Fitting an antibody to a charged patch on an A/B barrel protein

A protein surface that mixes acids and bases poses an awkward problem: a charge placed to attract one residue may repel its neighbour, while a greasy side chain may cover polar groups without replacing the water they lose. The target here, a stress-response A/B barrel domain-containing protein from Actinomycetes, presents such a surface to an antibody Fv.

Target sequence: MITHMLVFRFRDDLPPGAAESVLAELETFPSRYPAMRNWRSGVNVSTRDTSMTHGFVVEFPTEQDLLDYLHSDSHERFVRERWRPVIERQAIVSLPTAGDAQPIERGHR

Starting antibody: VH: QVQLVQSGAEVKKPGSSVKVSCKASGGTFNLYAINWVRQAPGQGLEWMGGIKPYHGKTNYAQKFQGRVTITADKSTSTAYMELSSLRSEDTAVYYCARNLHPLYYGYGRFAVWGQGTTVTVSS VL: QSVLTQPPSASGTPGQRVTISCSGSSSNNDLIGFNWYQQLPGTAPKLLIYDDFKRPSGVPDRFSGSKSGTSASLAISGLQSEDEADYYCAAEDKKTDTVVFGGGIKLTVL

Modelled complex:
Amino acid sequence: MITHMLVFRFRDDLPPGAAESVLAELETFPSRYPAMRNWRSGVNVSTRDTSMTHGFVVEFPTEQDLLDYLHSDSHERFVRERWRPVIERQAIVSLPTAGDAQPIERGHR
Amino acid sequence: QVQLVQSGAEVKKPGSSVKVSCKASGGTFNLYAINWVRQAPGQGLEWMGGIKPYHGKTNYAQKFQGRVTITADKSTSTAYMELSSLRSEDTAVYYCARNLHPLYYGYGRFAVWGQGTTVTVSS
Amino acid sequence: QSVLTQPPSASGTPGQRVTISCSGSSSNNDLIGFNWYQQLPGTAPKLLIYDDFKRPSGVPDRFSGSKSGTSASLAISGLQSEDEADYYCAAEDKKTDTVVFGGGIKLTVL
């Protein structure tokens, strides 16, 4: 089981409705990607660190399921055409359950 | 530390083909886009194309479509660029470059570069 | 086809701030992810700025990037003699999933 998390903030120079449109599309991801489990998203309510304004968390049964999602044509197209134009900053963390596979972005296995 | 080591310099005749290799060490090869960028003597940088080794998808600059083939071998962590029907204007240094971040980004953000391979096309 | 245009040269004096530019045409709204590369003579390019304004680890904060519409800028503050190099902008075409480089600009430090 891999827990995949994003925190992000939108660019300040967006036309009205652009961020909301992308958020609405993001909320369709659990129905679009059958391997996703336990999807949760929302606005950051922390008062300690406000550098990121939104986030989501989701689980994948295996590291391979996460990789298949990340490299799928639909995901790559969404990132290129919808996400990158509107996101100013993000951080991504993928955490294995204790004793599971290492996070993909560490570069070591 | 990730390193990209390219094959050695080549001298070719017009009309022939050249295949340059780019071997990656360190890091996870199949998660990163590998790109090919060339630079003719005294000229600027020119993107030729790239490959995403995870699923083998390639994209090419329109100028090179039909003459360039980019491939990857996951088992040896090596990418290849083959340019056919060589002309004198193909004389250049050919670089491979790896994307900065793993996963799903486009072909930009060339953070790790090979040493370059000089290809000279002359009769 | 997307095109990025850079002036052929720029100059500055040590300690000054210099800004170098990269222009897309007004019809090139498909370009995203403006990157900047430094190339010293006889060496491979080095990534200075990615995604319009972000610095990779190890790049000093005196290098900064910005974007306005279809144009991008690289600013170098506290100019040093080792900053004399060729500088390339690059961007990605989001519809074709391809990369385009500007023609490069030679920065001379006087």
């Amino acid at each position: 089981m891999i827990t995949h998390m994003l925190v992000f903030r939108f660019r300040d120079d967006l036309p009205p409705g652009a961020a909301e449109s992308v958020l609405a599309e993001l909320e369709t991801f659990p129905s679009r990607y059958p391997a996703m489990r336990n999807w949760r998203s929302g606005v950051n309510v922390s008062t300690r660190d406000t550098s990121m304004t939104h986030g989501f968390v989701v689980e994948f049964p295996t590291e391979q399921d996460l990789l298949d999602y990340l490299h799928s044509d639909s995901h790559e197209r969404f990132v290129r055409e919808r996400w990158r134009p509107v996101i100013e900053r993000q951080a991504i963390v993928s955490l294995p359950t204790a004793g599971d596979a290492q996070p993909i972005e560490r570069g070591h296995r | 530390q990730v390193q990209l080591v390219q094959s050695g310099a080549e001298v070719k005749k017009p009309g022939s083909s050249v295949k340059v290799s780019c071997k990656a060490s360190g890091g996870t090869f199949n998660l990163y886009a590998i790109n090919w960028v060339r630079q003719a003597p005294g000229q600027g940088l020119e993107w030729m194309g790239g490959i995403k080794p995870y699923h083998g998808k390639t994209n090419y600059a329109q100028k090179f479509q039909g003459r360039v083939t980019i491939t990857a071998d996951k088992s040896t962590s090596t990418a290849y660029m083959e340019l056919s029907s060589l002309r004198s204007e193909d004389t250049a240094v050919y670089y491979c470059a790896r994307n900065l971040h793993p996963l799903y980004y486009g072909y930009g953000r060339f953070a790790v570069w090979g040493q370059g391979t000089t290809v000279t096309v002359s009769s | 086809q997307s095109v990025l245009t850079q002036p052929p040269s720029a100059s500055g004096t040590p300690g000054q701030r210099v800004t170098i530019s990269c222009s897309g045409s007004s019809s090139n709204n498909d370009l995203i992810g403006f990157n900047w590369y430094q190339q010293l003579p006889g060496t491979a390019p080095k990534l200075l700025i990615y995604d319009d304004f972000k610095r990779p680890s190890g790049v000093p904060d005196r290098f900064s990037g910005s974007k306005s519409g279809t144009s991008a800028s690289l600013a170098i503050s506290g100019l040093q003699s080792e900053d004399e190099a060729d500088y390339y902008c690059a961007a990605e075409d989001k519809k074709t999933d391809t990369v385009v480089f500007g023609g490069g600009i030679k920065l001379t430090v006087l």

Antibody residues carry H: or L: for the heavy or light chain, target residues have no prefix, and numbering runs sequentially along each chain. Every structure and effect described here comes from a computer model, and none is measured.

At the start, H:K52 pairs with E76, and H:Y54 lies against L67 and H71 on a helical part of the target. The light chain offers acids to arginines: L:D51 and L:E92 to R84, L:D52 to R11, and L:D97 to R80. Each round is compared with the best design so far.

Round 1. What's the verdict on L:I32→W/L:K94→W?

Prediction: Unfavourable, with much weaker binding. L:I32 rests against R84, and the backbone of L:K94 hydrogen-bonds to R80. With two tryptophans, the antibody cannot be placed reliably. Their bulk may be too much beside these arginines, though neither can be blamed alone.

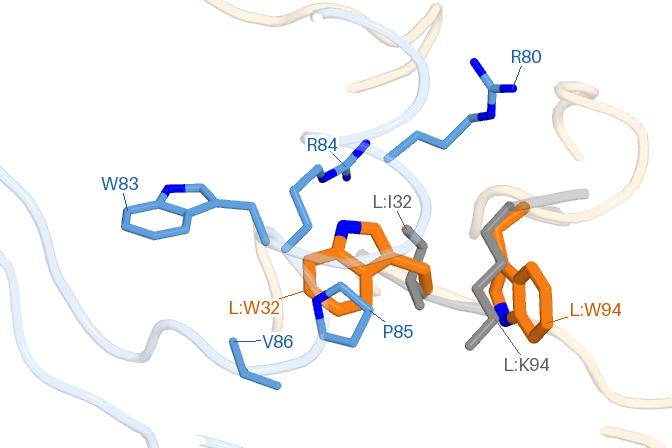
L:I32→W/L:K94→W overlaid on the earlier pose near R80, W83 and R84, with old side chains gray, new ones orange and target residues blue. Only one of the repeated predictions is pictured each time, with dashes for its possible hydrogen bonds; the text counts only contacts that most of the models share.

Round 2. What does L:I32→L/L:D97→Y do to affinity?

Prediction: Lowers it sharply. Leucine keeps the greasy character of the residue touching R84, but tyrosine cannot reproduce the salt bridge from L:D97 to R80. The lost charge is a plausible cause, although the new pose is too uncertain to tell.

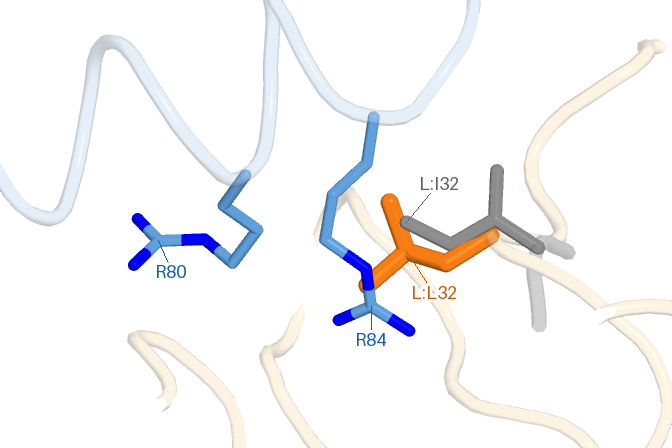
L:I32→L overlaid on the earlier pose, beside R80 and R84.

Round 3. Suppose someone swaps in L:F53→R/L:K94→Y. Is that an upgrade for binding?

Prediction: No, a downgrade. Beforehand, L:F53 grazes E88 and L:K94 holds R80 through its backbone. The variant has no dependable pose, so contacts cannot explain the decline.

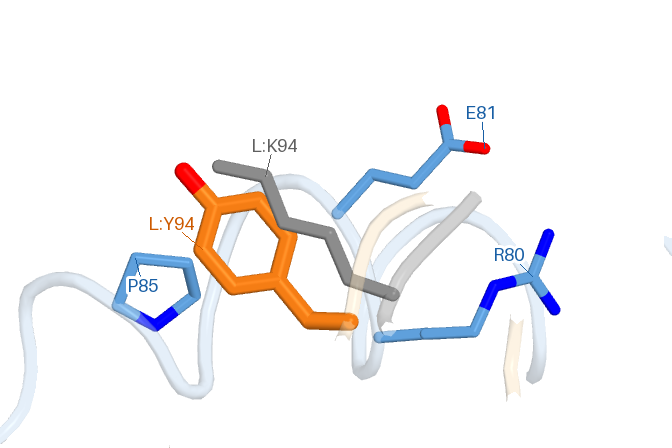
L:K94→Y with R80, E81 and P85.

Round 4. Does H:T28→N tend to improve or spoil binding?

Prediction: It seems to do neither. This CDR-H1 position makes no lasting target contact with either side chain. Elsewhere, H:Y54 loses its hydrogen bond to D68 at no apparent cost. The starting antibody remains the best design so far.

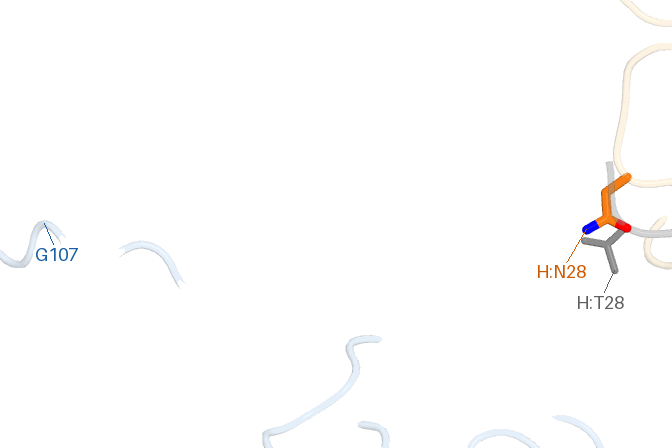
H:T28→N with the target's G107.

Round 5. What's the verdict on H:Y104→F?

Prediction: Favourable, as binding improves. The CDR-H3 tyrosine only brushes H71 and E76, and phenylalanine, lacking the hydroxyl, has no consistent partner. H:P102 also leaves E105. These contacts do not explain the gain, but the change is carried forward.

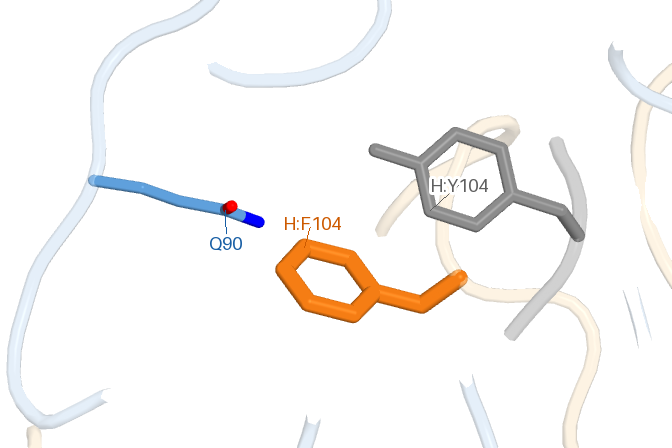
H:Y104→F with Q90, the old antibody overlaid on the new pose.

Round 6. What does H:L103→E/L:F53→R do to affinity?

Prediction: Raises it. In CDR-H3, a leucine touching L70 becomes a glutamate that lies against H71 and hydrogen-bonds to it. In CDR-L2, a ring now resting on E88 becomes an arginine that forms a salt bridge with it. H:F104 also settles against E76.

The new polar pairs may outweigh the like charges they bring together, H:E103 near E76 and L:R53 near R11. Neither change is isolated, and the same arginine belongs to the losing pair in round 3. Both are kept.

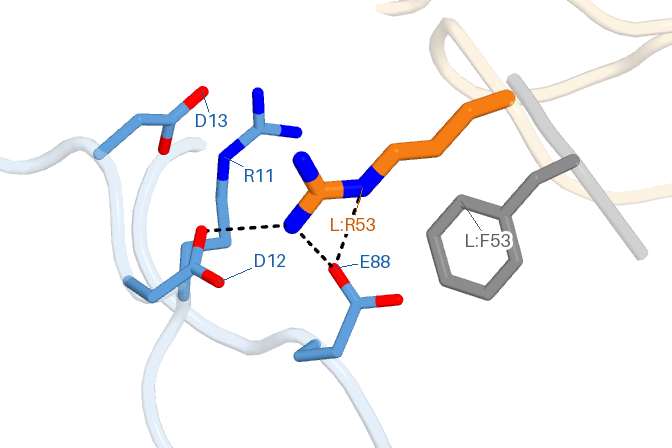
L:F53→R among R11, D12, D13 and E88.

Round 7. Would swapping in H:Y54→E/H:Y105→N be an upgrade for binding?

Prediction: No, a large downgrade. Glutamate at H:54, in CDR-H2, still touches H71 but loses the hydrogen bond to Q64. H:Y105 lies against V79, hydrogen-bonds to Q90 and makes a backbone hydrogen bond with R84, and asparagine keeps none of this. H:E103 also stops packing against H71. Both rings may supply reach and surface that the smaller residues lack.

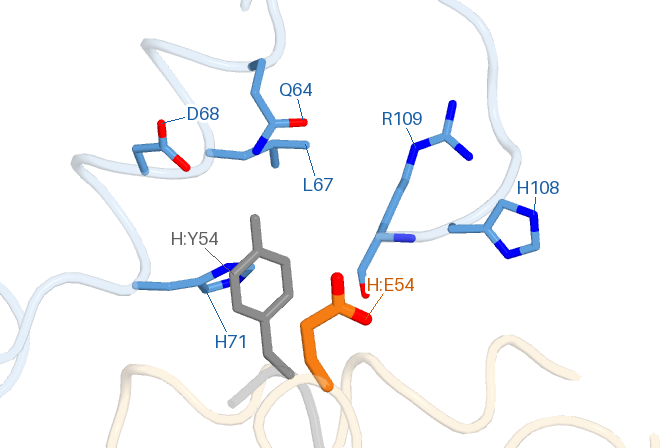
H:Y54→E with Q64, L67, D68 and H71.

Round 8. Is H:E103→F/L:R53→Y likely to improve or spoil binding?

Prediction: It spoils it badly. Phenylalanine only skims L70 and H71, losing the glutamate's hydrogen bond, and tyrosine trades the E88 salt bridge for a faint touch. A bridge from H:K57 to E76 and the contact of H:F104 with L70 also go. Together with round 6, this suggests that the two positions, taken as a pair, prefer polar partnerships to bulk.

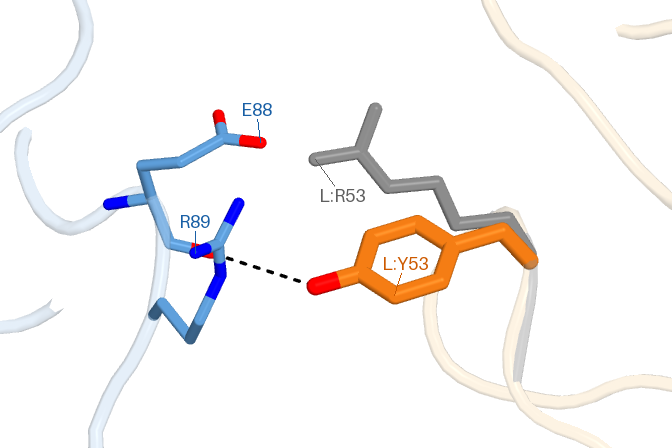
L:R53→Y near E88 and R89, the old antibody overlaid on the new pose.

Round 9. What's the verdict on H:Y54→K/L:E92→W?

Prediction: Unfavourable, with far weaker binding. The changes remove the tyrosine that meets Q64 and H71 and the CDR-L3 acid that pairs with R84. No trustworthy pose emerges, perhaps because both chains lose a foothold at once.

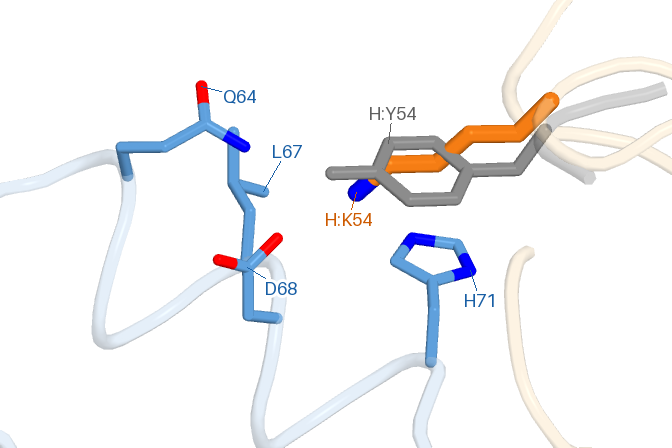
H:Y54→K overlaid on the earlier pose, near Q64, L67, D68 and H71.

Round 10. What happens to affinity with H:Y54→H/L:K94→A?

Prediction: It drops steeply. Histidine sits against L67 and H71 but lacks the tyrosine's hydrogen bond to Q64. Alanine keeps both the packing and the backbone bond that lysine makes with R80. This points toward the missing tyrosine, although the lysine's charge could also matter. The round 6 design still leads.

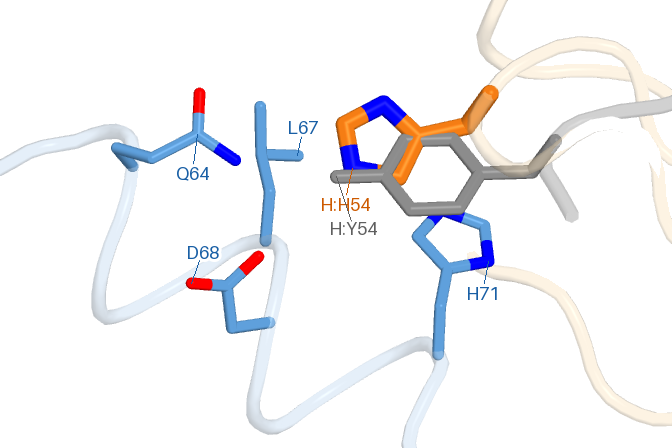
H:Y54→H beside Q64, L67, D68 and H71.

Round 11. Suppose someone swaps in H:F104→Y/H:F110→L. Is that an upgrade for binding?

Prediction: Yes, an upgrade. The pose shifts, and where H:F104 touches L70, H75 and E76, the tyrosine lies against V79 and R84 and hydrogen-bonds to R84. H:H55 gains a hydrogen bond to E76 and H:Y105 meets H71, while H:K57 loses its bridge to E76 and H:E103 eases away from H71 and the like-charged E76.

H:110 has no stable target contact before or after, but could influence the shape of CDR-H3. Since round 5 favours the opposite change at H:104, the hydroxyl's value probably depends on its surroundings. Both changes are kept.

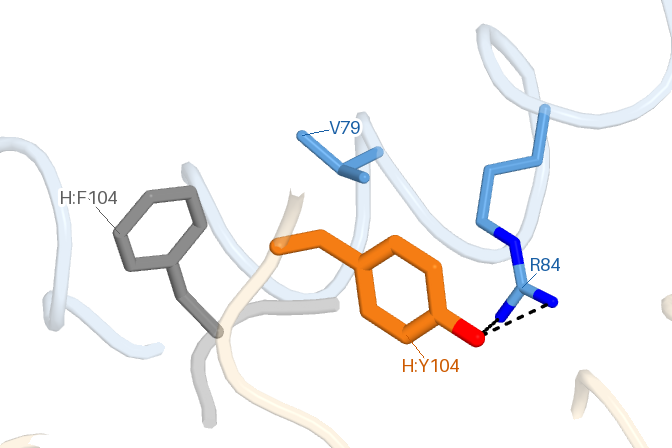
H:F104→Y with V79 and R84, the old antibody overlaid on the new pose.

Round 12. Does H:K52→H/L:K54→Y tend to improve or spoil binding?

Prediction: It tends to spoil it severely. H:K52 forms a salt bridge with E76, despite R80 nearby, and L:K54 hydrogen-bonds to the backbone of E88. The variant's placement is uncertain, but rings may be poor substitutes for these flexible, positive side chains.

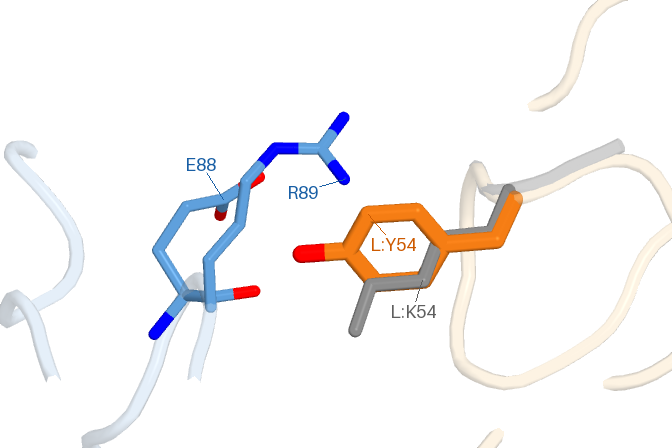
L:K54→Y overlaid on the earlier pose, near E88 and R89.

Round 13. What's the verdict on L:K54→F?

Prediction: Unfavourable, with weaker binding. Phenylalanine cannot donate the lysine's hydrogen bond to the E88 backbone and makes only glancing contact there. H:R109 also comes close to the like-charged R84. This single change supports a role for the lysine itself, probably through that bond.

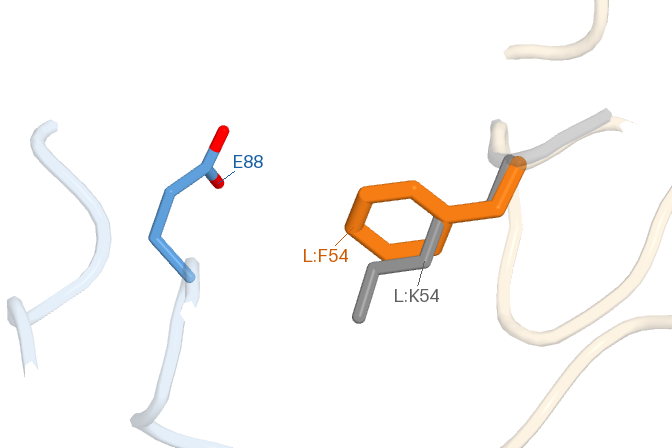
L:K54→F beside E88.

Round 14. What does L:G33→L/L:D97→S do to affinity?

Prediction: Lowers it. Leucine covers R84 and P85, where glycine hardly reaches R84, but serine gives up the salt bridge and most of the contact with R80. As the pose shifts, H:Y104 picks up L70 and H71, and H:Y105 picks up V79. Meanwhile H:Y54 loses L67 and its bond to D68, and H:H55 no longer packs against H71. The added packing apparently fails to repay these losses.

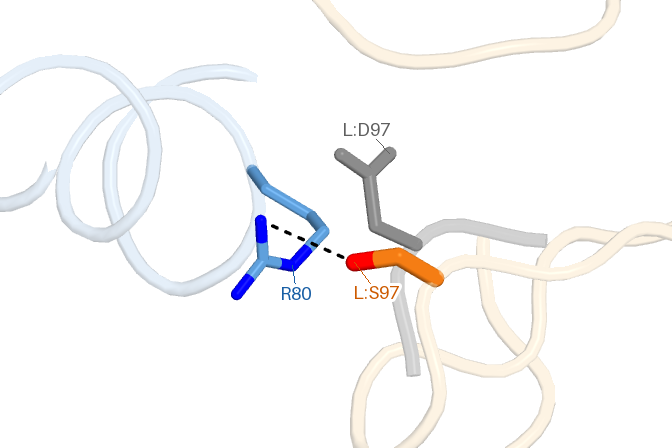
L:D97→S beside R80.

The overall best is the round 11 design, which has a confidently modelled interface and is predicted to bind far better than the start. It carries H:L103→E/H:F110→L/L:F53→R, with H:104 back at its original tyrosine.

Final antibody: VH: QVQLVQSGAEVKKPGSSVKVSCKASGGTFNLYAINWVRQAPGQGLEWMGGIKPYHGKTNYAQKFQGRVTITADKSTSTAYMELSSLRSEDTAVYYCARNLHPEYYGYGRLAVWGQGTTVTVSS VL: QSVLTQPPSASGTPGQRVTISCSGSSSNNDLIGFNWYQQLPGTAPKLLIYDDRKRPSGVPDRFSGSKSGTSASLAISGLQSEDEADYYCAAEDKKTDTVVFGGGIKLTVL

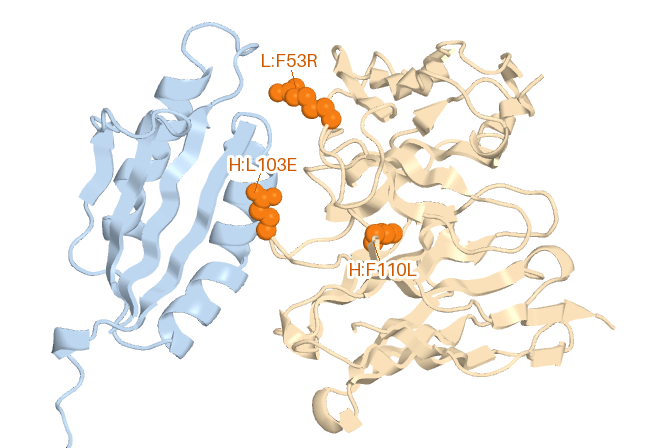
The whole final complex, with the target pale blue, the antibody pale orange and side chains that differ from the start as orange spheres.

What does this target want from a binder? Along its helices, the predictions favour rings that both pack and hydrogen-bond, with H:Y54 at Q64, L67, D68 and H71, and H:H55 at H71 and E76. Beside them, H:K52 and H:K57 pair with E76 and D73. CDR-H3 does best with glutamate at H:103 and aromatics at H:104 and H:105, covering V79, R84 and H71.

On the light chain, the favoured design meets R84 with the acids L:D51 and L:E92, R80 with L:D97, and R11 with L:D52, while L:I32 and L:K94 lie against R80. Basic residues suit E88, with L:R53 at its side chain and L:K54 at its backbone.

The predictions discourage trading these charged partners for aromatic bulk, and every variant that replaces H:Y54, L:I32, L:K94 or L:D97 fares worse. Most of that evidence comes from paired changes, so it supports the overall pattern more firmly than any one residue.